Variants of a minibinder against a CENP-V/GFA domain-containing protein

A lysine on one strand of the target, a CENP-V/GFA domain-containing protein, placed a positive charge beside an exposed leucine and methionine. The site ran from this mixed polar and hydrophobic patch across neighbouring strands and loops to the target's C-terminal proline. All structures and outcomes here came from computational prediction rather than measurement, and real binding may differ.

Target sequence: MTFPIQGSCQCGQVTYKLLSEPLMVVACHCKECQKLSTSAFSITALVNADTVEFNGEMKEWIRVAESGNLNGAKFCPTCGNRIYHFNPAEPDKIKLKPSNLSDTGIIHPVAHVWVSEKQDWYVIPEGVAVYDKQP

Starting binder, 90 residues: SKRMQRLKNLFEELLILGGQLRRAKDPYKYKQELAELIEKIMGYGMEDFREAYEMLMKAKNEKEFRKALKLIIFVAMPVYMRKFVKQDDQ

Modelled complex:
């Protein structure tokens, strides 16, 4: 596969380019990720902010996580599609939602996190790291 | 500090290379590059990598290399997260 890889929200109003390999790709099974994805888990690509370029208007929602850290979310205000998450205290890192990429060939999670909240029917593949919460 | 920034950069380089090699068709040819990167990280006192490094250096073929690569990533990912990324539940 070849960088850059294009991505977009469902309606096309938000677009982005991923310029290089993510630091890691993980699957998160926490209840908040189940809600945000309307699925058994959410997939996150941890990237340096300078490796992604965004276009379009995004709206922001910030919550306080159980740890006390702020958790920001960016989403398309037209279609609601979640684009990335971030911690305002760590502006050099973003948590991209990579299923919006035109080529999802980079989506091979190295780890499954928050499996203490995993839906019972899902079976985690062999060969990946598994954590009850975070590592 | 500049020392900690250099260590962070080395870990990021390792994680990026590791991700690329997980999907590569002929990853074994990068054994020396991977070994040198781990050696630099271990020079900062990162004993977490000792077993993985020894496994890498003993690898004689692609199968053994991929086994070592899995262990390298398994060590690197949680250490990187704990040292350089604030913990949260998303």
């Amino acid at each position: 596969m070849t960088f850059p890889i294009q991505g977009s929200c469902q309606c096309g109003q938000v677009t982005y380019k991923l310029l290089s390999e993510p630091l890691m790709v993980v699957a998160c099974h926490c209840k908040e990720c189940q809600k945000l994805s309307t699925s058994a888990f959410s997939i996150t690509a941890l990237v340096n902010a300078d490796t992604v370029e965004f276009n379009g208007e995004m709206k922001e929602w910030i919550r306080v996580a159980e740890s006390g850290n702020l958790n920001g979310a960016k989403f398309c205000p037209t279609c609601g599609n979640r684009i990335y998450h971030f911690n305002p205290a760590e502006p050099d890192k973003i948590k991209l939602k990579p299923s919006n990429l035109s080529d999802t060939g980079i989506i091979h999670p190295v780890a499954h996190v928050w499996v203490s909240e995993k839906q019972d029917w899902y079976v985690i593949p062999e060969g990946v790291a598994v954590y009850d919460k975070q590592p | 500090s500049k020392r900690m920034q250099r260590l962070k950069n080395l870990f990021e380089e390792l994680l990026i290379l590791g991700g690329q090699l997980r999907r590569a068709k002929d990853p074994y040819k990068y054994k020396q590059e991977l070994a040198e990167l781990i050696e630099k990280i271990m020079g900062y006192g990162m004993e977490d990598f000792r077993e993985a490094y020894e496994m890498l250096m003993k690898a004689k073929n692609e199968k053994e290399f991929r086994k070592a690569l899995k262990l390298i990533i398994f060590v690197a990912m949680p250490v990187y997260m704990r040292k350089f990324v604030k913990q949260d539940d998303q």

The binder met the target with helix 1, helix 4 and its C-terminal tail. Its Glu12 and Tyr80 both reached the lysine, Lys93, while its Leu15 and Met77 lay against target Leu23 and Met24, respectively. Each variant was made from the best design so far, called the parent, and compared with it.

Phe74Val was predicted to be neutral. In helix 4, the phenylalanine had rested on target Ala129, whereas the shorter valine only grazed Ala129 and Tyr131. Binder Met77 picked up a contact with target Ala111, which may have compensated, or the ring may have contributed little in this parent. The edit was not kept.

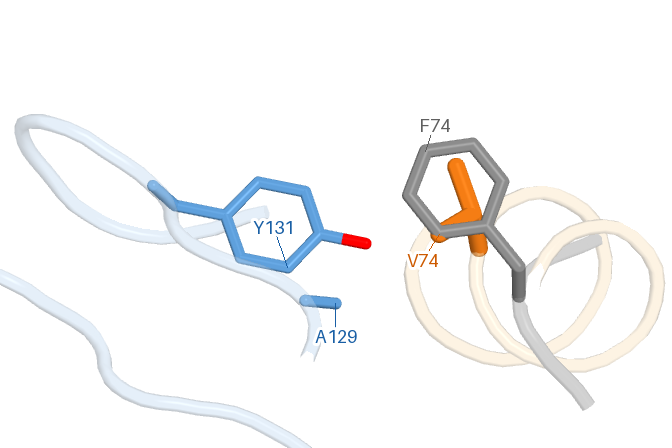
Phe74Val beside target Ala129 and Tyr131, with the old side chain in gray, the new one in orange and target residues in blue. These views use one predicted model apiece and draw its polar contacts as dashes; the description keeps to bonds found in a majority of the models.

With Glu12Lys, the modelled interaction got weaker. The helix 1 glutamate had lain against target Leu23, hydrogen bonded to Asn48 and formed a salt bridge with Lys93. Lysine kept only the Leu23 contact, and the nearby salt bridge from binder Lys8 to target Asp92 also disappeared. Losing the polar partners while bringing a positive charge toward Lys93 probably accounted for the cost.

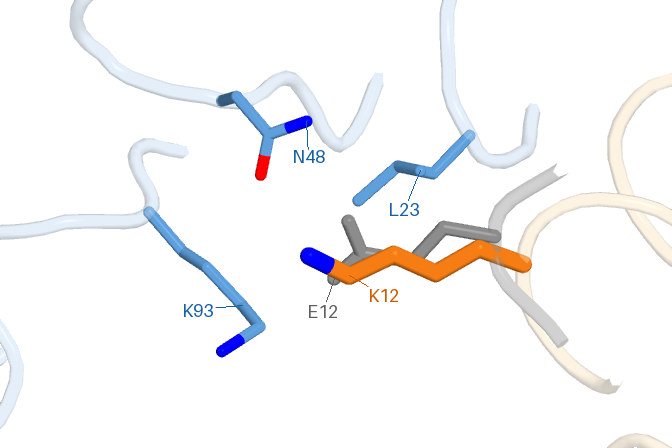
Glu12Lys with target Leu23, Asn48 and Lys93.

Gln87His left predicted affinity about the same. This tail residue had touched target Gln134 and made a hydrogen bond to Asn69 through its own backbone. Histidine stayed against Gln134 without that bond, suggesting that the tail did not depend on it. The parent was unchanged.

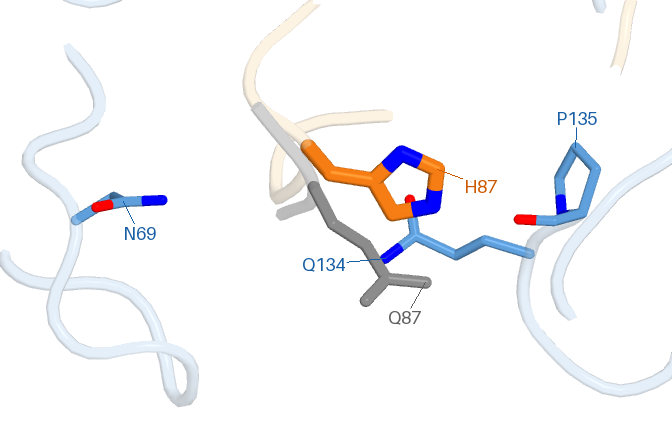
Gln87His near target Asn69, Gln134 and Pro135.

Glu12Trp was predicted to impair binding severely. The indole lay against target Leu23 and Asn48, but replaced neither the hydrogen bond to Asn48 nor the salt bridge to Lys93. Helix 1 also lost its links to target Asp92 and the His108 backbone. A bulky ring seemed a poor substitute for a carboxylate among these polar residues, even though helix 4 gained contacts elsewhere.

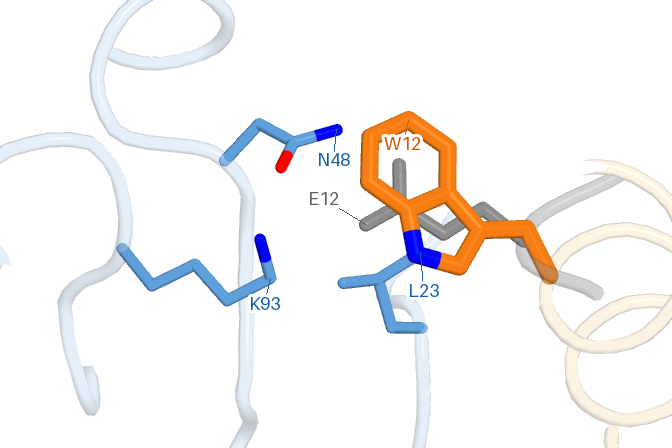
Glu12Trp with target Leu23, Asn48 and Lys93.

Met81Gly made little difference to the modelled interaction. The methionine in helix 4 had leaned on target Met24, and glycine had no lasting contact with the target. Earlier in the helix, binder Lys70 and Phe74 gained contacts with target Val128 and Tyr131, perhaps offsetting the loss. The edit was not carried forward.

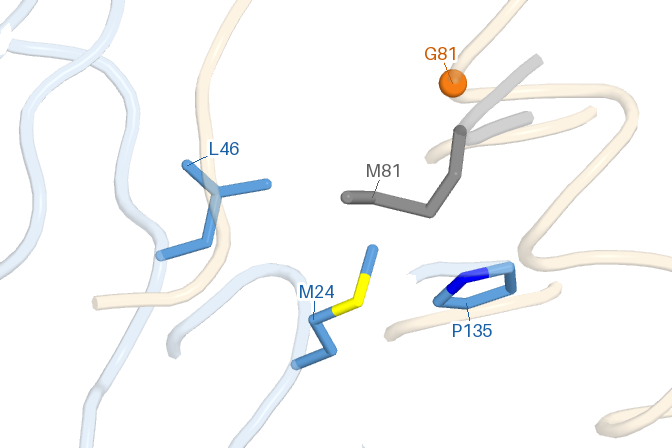
Met81Gly near target Met24, Leu46 and Pro135.

Glu12Asp was expected neither to help nor to hurt. The shorter acid still touched target Leu23 and hydrogen bonded to Asn48, although it no longer formed the salt bridge with Lys93. Set beside lysine and tryptophan, this suggested that an acidic group able to bond with Asn48 mattered more than the salt bridge itself. The parent kept its glutamate.

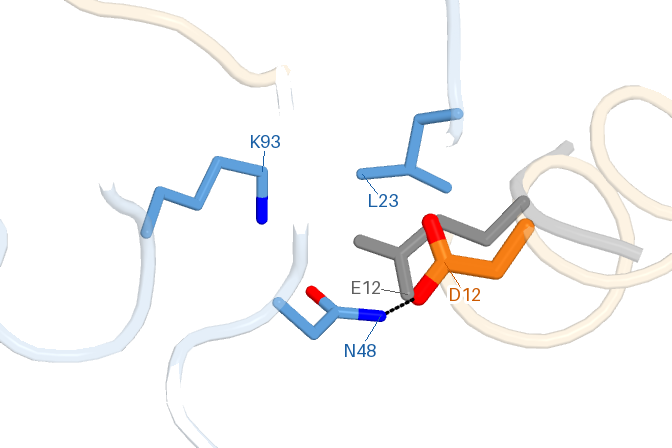
Glu12Asp with target Leu23, Asn48 and Lys93.

For Arg23His, predicted affinity was essentially unchanged. The helix 1 arginine had formed a salt bridge with target Glu21 and touched Met1 and Ile106. Histidine hydrogen bonded to Glu21 and stayed against Ile106, apparently doing much the same job with a shorter side chain. Arginine was retained.

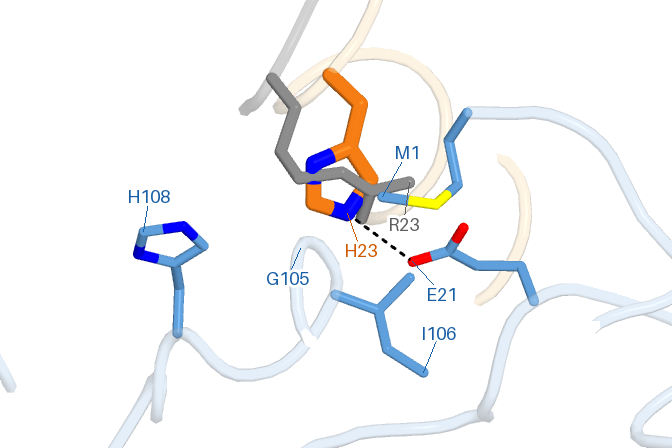
Arg23His among target Met1, Glu21, Ile106 and His108.

Leu15Tyr was predicted to be deleterious. Leucine in helix 1 had met target Leu23, and tyrosine reached both Leu23 and Met24. Elsewhere, binder Arg22 lost its hydrogen bond to the target His108 backbone, and the tail traded a bond to target Gln134 for one to Asn87. The larger ring may have nudged the binder out of position, but the local contacts alone did not explain the result.

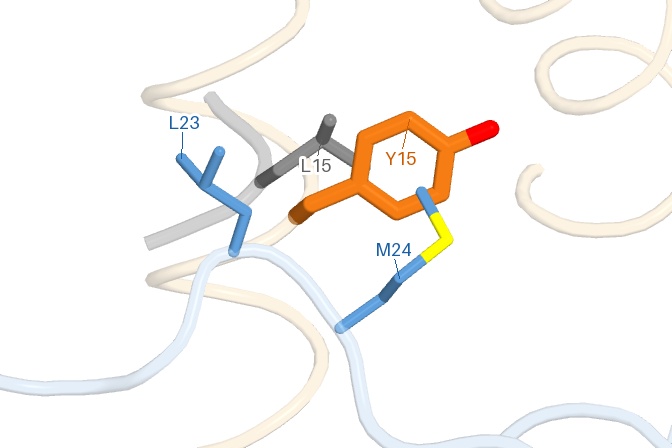
Leu15Tyr beside target Leu23 and Met24.

Pro78Ser had no clear effect on predicted binding. Proline, within helix 4, had only brushed target Tyr131 and Pro135. Serine made a hydrogen bond to Tyr131, and binder Met77 and Met81 gained contacts with target Ala111 and Pro135. A hydroxyl gives up water to form such a bond, which may explain the lack of a net gain. The starting design remained the parent.

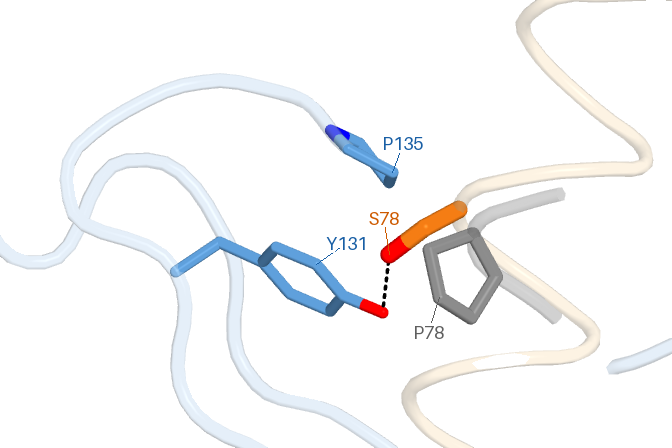
Pro78Ser beside target Tyr131 and Pro135.

Pro78Ala was predicted to improve binding. Alanine settled against target Pro135, which proline had scarcely reached. Binder Met77 shifted from target Pro135 to Ala111, and Met81 gained contacts with target Gln134 and Pro135, although the salt bridge from binder Lys8 to target Asp92 was lost. Proline disrupts helical hydrogen bonding, but serine had removed it too without benefit. Alanine's stronger helix preference and nonpolar methyl group were therefore the likelier explanation. This variant became the parent.

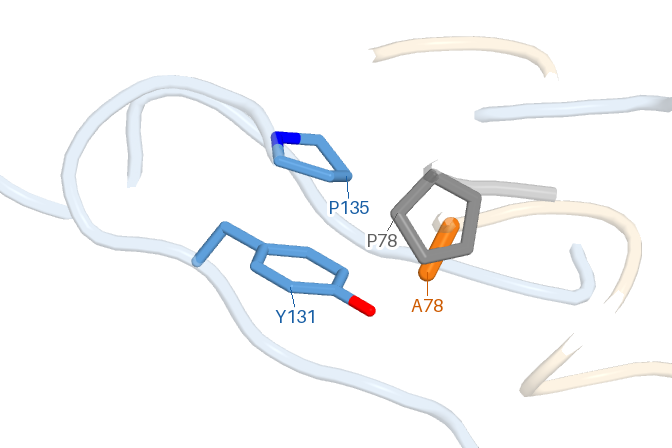
Pro78Ala beside target Tyr131 and Pro135.

Glu12Trp, made this time on the Ala78 parent, gave a much lower predicted affinity. The glutamate had still engaged target Leu23, Asn48 and Lys93. With tryptophan, the binder could not be placed reliably on the target, so no new contacts could be read. The outcome agreed with the earlier tryptophan variant.

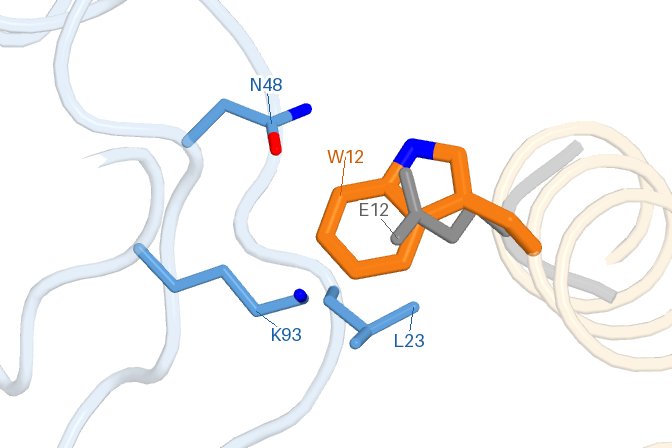
Glu12Trp shown with target Leu23, Asn48 and Lys93.

With Arg22His, the modelled interaction got stronger. In the parent, this helix 1 arginine had hydrogen bonded to the backbone of target His108. Histidine bonded to the Pro109 backbone instead and laid its ring against His108 and Val110. A compact ring offering both packing and a hydrogen bond plausibly suited this loop better than a long, flexible chain. Along the same helix, Lys8 regained its salt bridge with target Asp92, and Leu15 moved from target Leu23 to Met24. His22 was carried forward with Ala78 in the new parent.

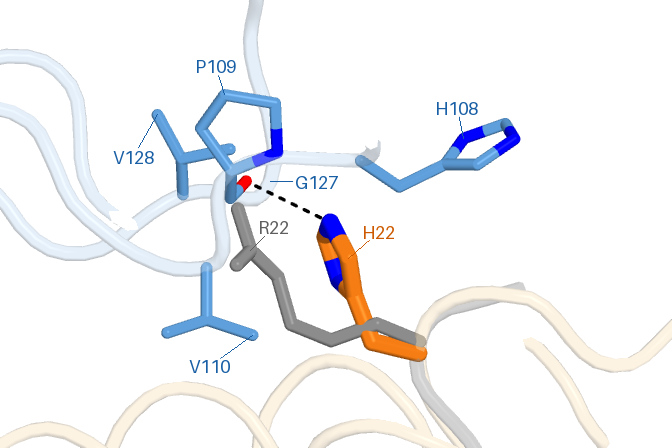
Arg22His near target His108, Pro109 and Val110, with the old binder laid onto the new pose.

Met77Ile was predicted to be neutral. From helix 4, methionine had reached into a hydrophobic patch formed by target Met24, Val26, Ala111 and Tyr131. Isoleucine kept Met24 and Tyr131 and exchanged the others for Pro135. A branched nonpolar side chain of similar size appeared to serve equally well, and the parent kept methionine.

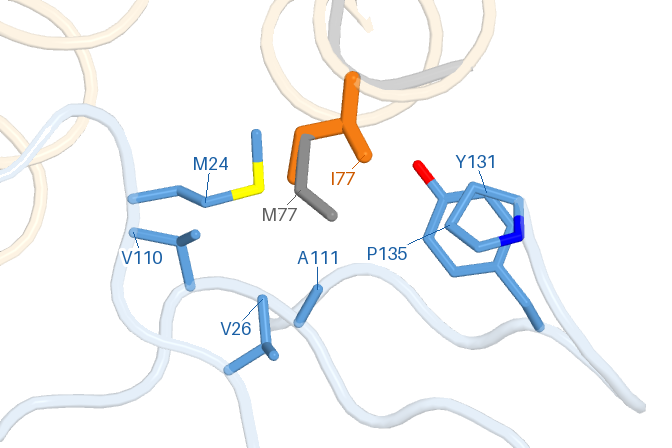
Met77Ile among target Met24, Val26, Ala111, Tyr131 and Pro135.

Met77Trp was expected to hurt binding. Tryptophan retained target Met24, Val26 and Tyr131 and touched Pro135 in place of Ala111. One helical turn away, however, binder Met81 lost contact with target Met24 and Pro135. The indole was probably too large for the patch and disturbed how helix 4 sat against it.

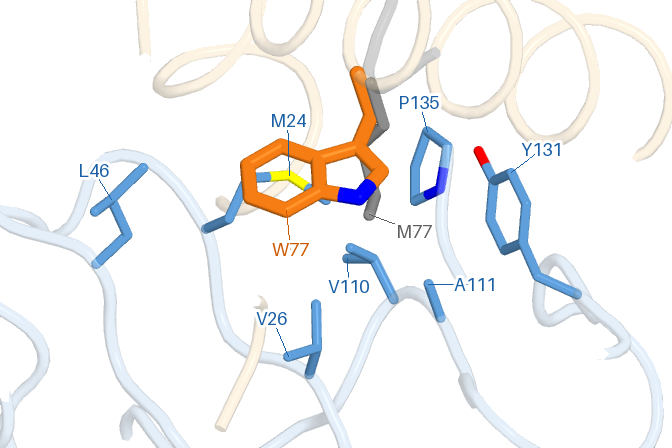
Met77Trp among target Met24, Val26, Ala111, Tyr131 and Pro135.

Predicted affinity was far lower with Glu12Leu. Where glutamate had held target Leu23, Asn48 and Lys93, leucine made no persistent contact, even with the hydrophobic Leu23. Binder Leu15 and Met77 also came away from target Met24, and Lys8 lost its salt bridge. The spread of these losses suggested that the acid helped to position both helices.

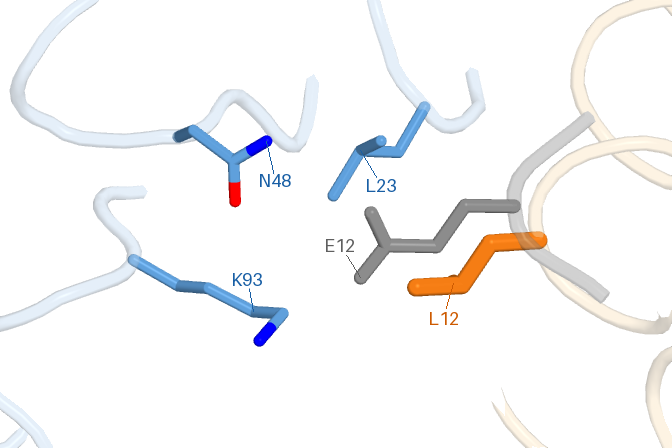
Glu12Leu with target Leu23, Asn48 and Lys93.

Met77Gly weakened the modelled interaction. Methionine's packing against target Met24, Val26, Ala111 and Tyr131 gave way to glancing contacts with Met24, Tyr131 and Pro135. Leaving the patch uncovered was the likely cost, perhaps compounded by glycine's low helix preference. New hydrogen bonds from the tail to target Gln134 and Thr44 did not make up for it.

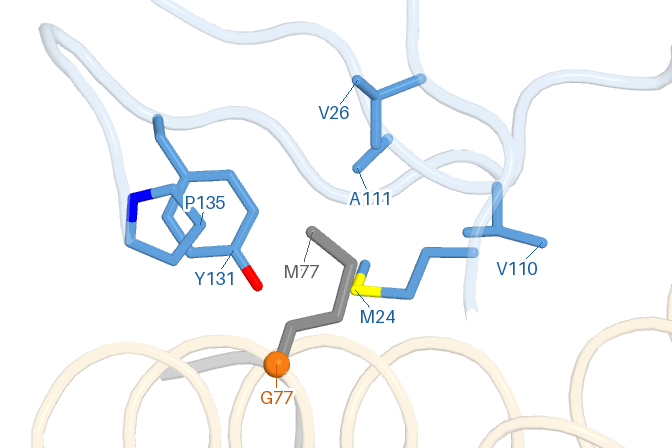
Met77Gly among target Met24, Val26, Ala111, Tyr131 and Pro135.

Tyr80Glu was predicted to be strongly deleterious. The helix 4 tyrosine had lain against target Leu23 and Lys93 and hydrogen bonded to the lysine. Despite its complementary charge, glutamate formed no salt bridge with Lys93 and touched only Met24. Binder Met81 lost target Met24, and Lys8 parted from target Asp92. Tyrosine probably supplied a reach and a broad packing surface that the acid lacked.

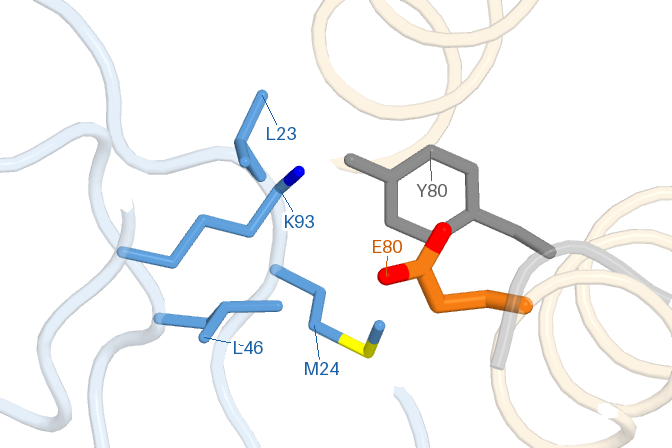
Tyr80Glu near target Leu23, Met24, Leu46 and Lys93.

Gln87Met left the modelled interaction about as strong as before. In this parent, the tail glutamine had hydrogen bonded to target Lys95 and to the backbone of Asn87, Glu90 and Lys93. Methionine gave up those bonds and lay along Lys93, Ile94 and Lys95. Nonpolar contact may have replaced them, or bonds made by a flexible tail may have been worth little. The edit was not kept.

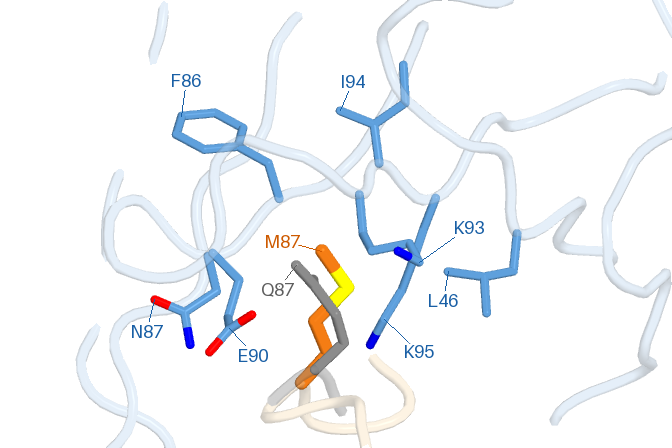
Gln87Met among target Asn87, Glu90, Lys93, Ile94 and Lys95.

The best design overall was Arg22His/Pro78Ala. Its interface was modelled with confidence, and its predicted binding was far better than that of the starting design.

Final binder sequence: SKRMQRLKNLFEELLILGGQLHRAKDPYKYKQELAELIEKIMGYGMEDFREAYEMLMKAKNEKEFRKALKLIIFVAMAVYMRKFVKQDDQ

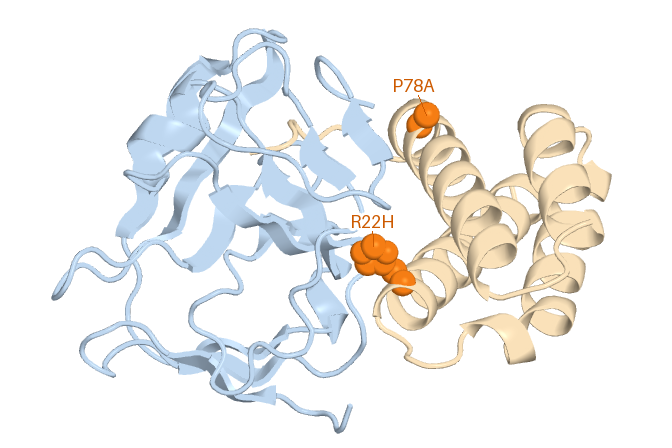
The whole final complex, with the target in pale blue, the binder in pale orange and the side chains of Arg22His/Pro78Ala as orange spheres.

Taken together, the predictions favored a binder anchored around target Leu23, Asn48 and Lys93 through positions 12 and 80. Position 12 called for an acid, glutamate or aspartate, able to hydrogen bond to Asn48, and position 80 did far better with tyrosine than with glutamate. At position 77 they favored a medium-sized hydrophobic residue, methionine or isoleucine, against target Met24 and Tyr131. Alanine was preferred at 78, beside target Pro135, and histidine at 22, against the target loop from His108 to Val110. Binder positions 23, 74, 81 and 87 tolerated the substitutions tried. The predictions argued against a positive or hydrophobic side chain at 12, an acid at 80, tyrosine at 15, and either tryptophan or glycine at 77.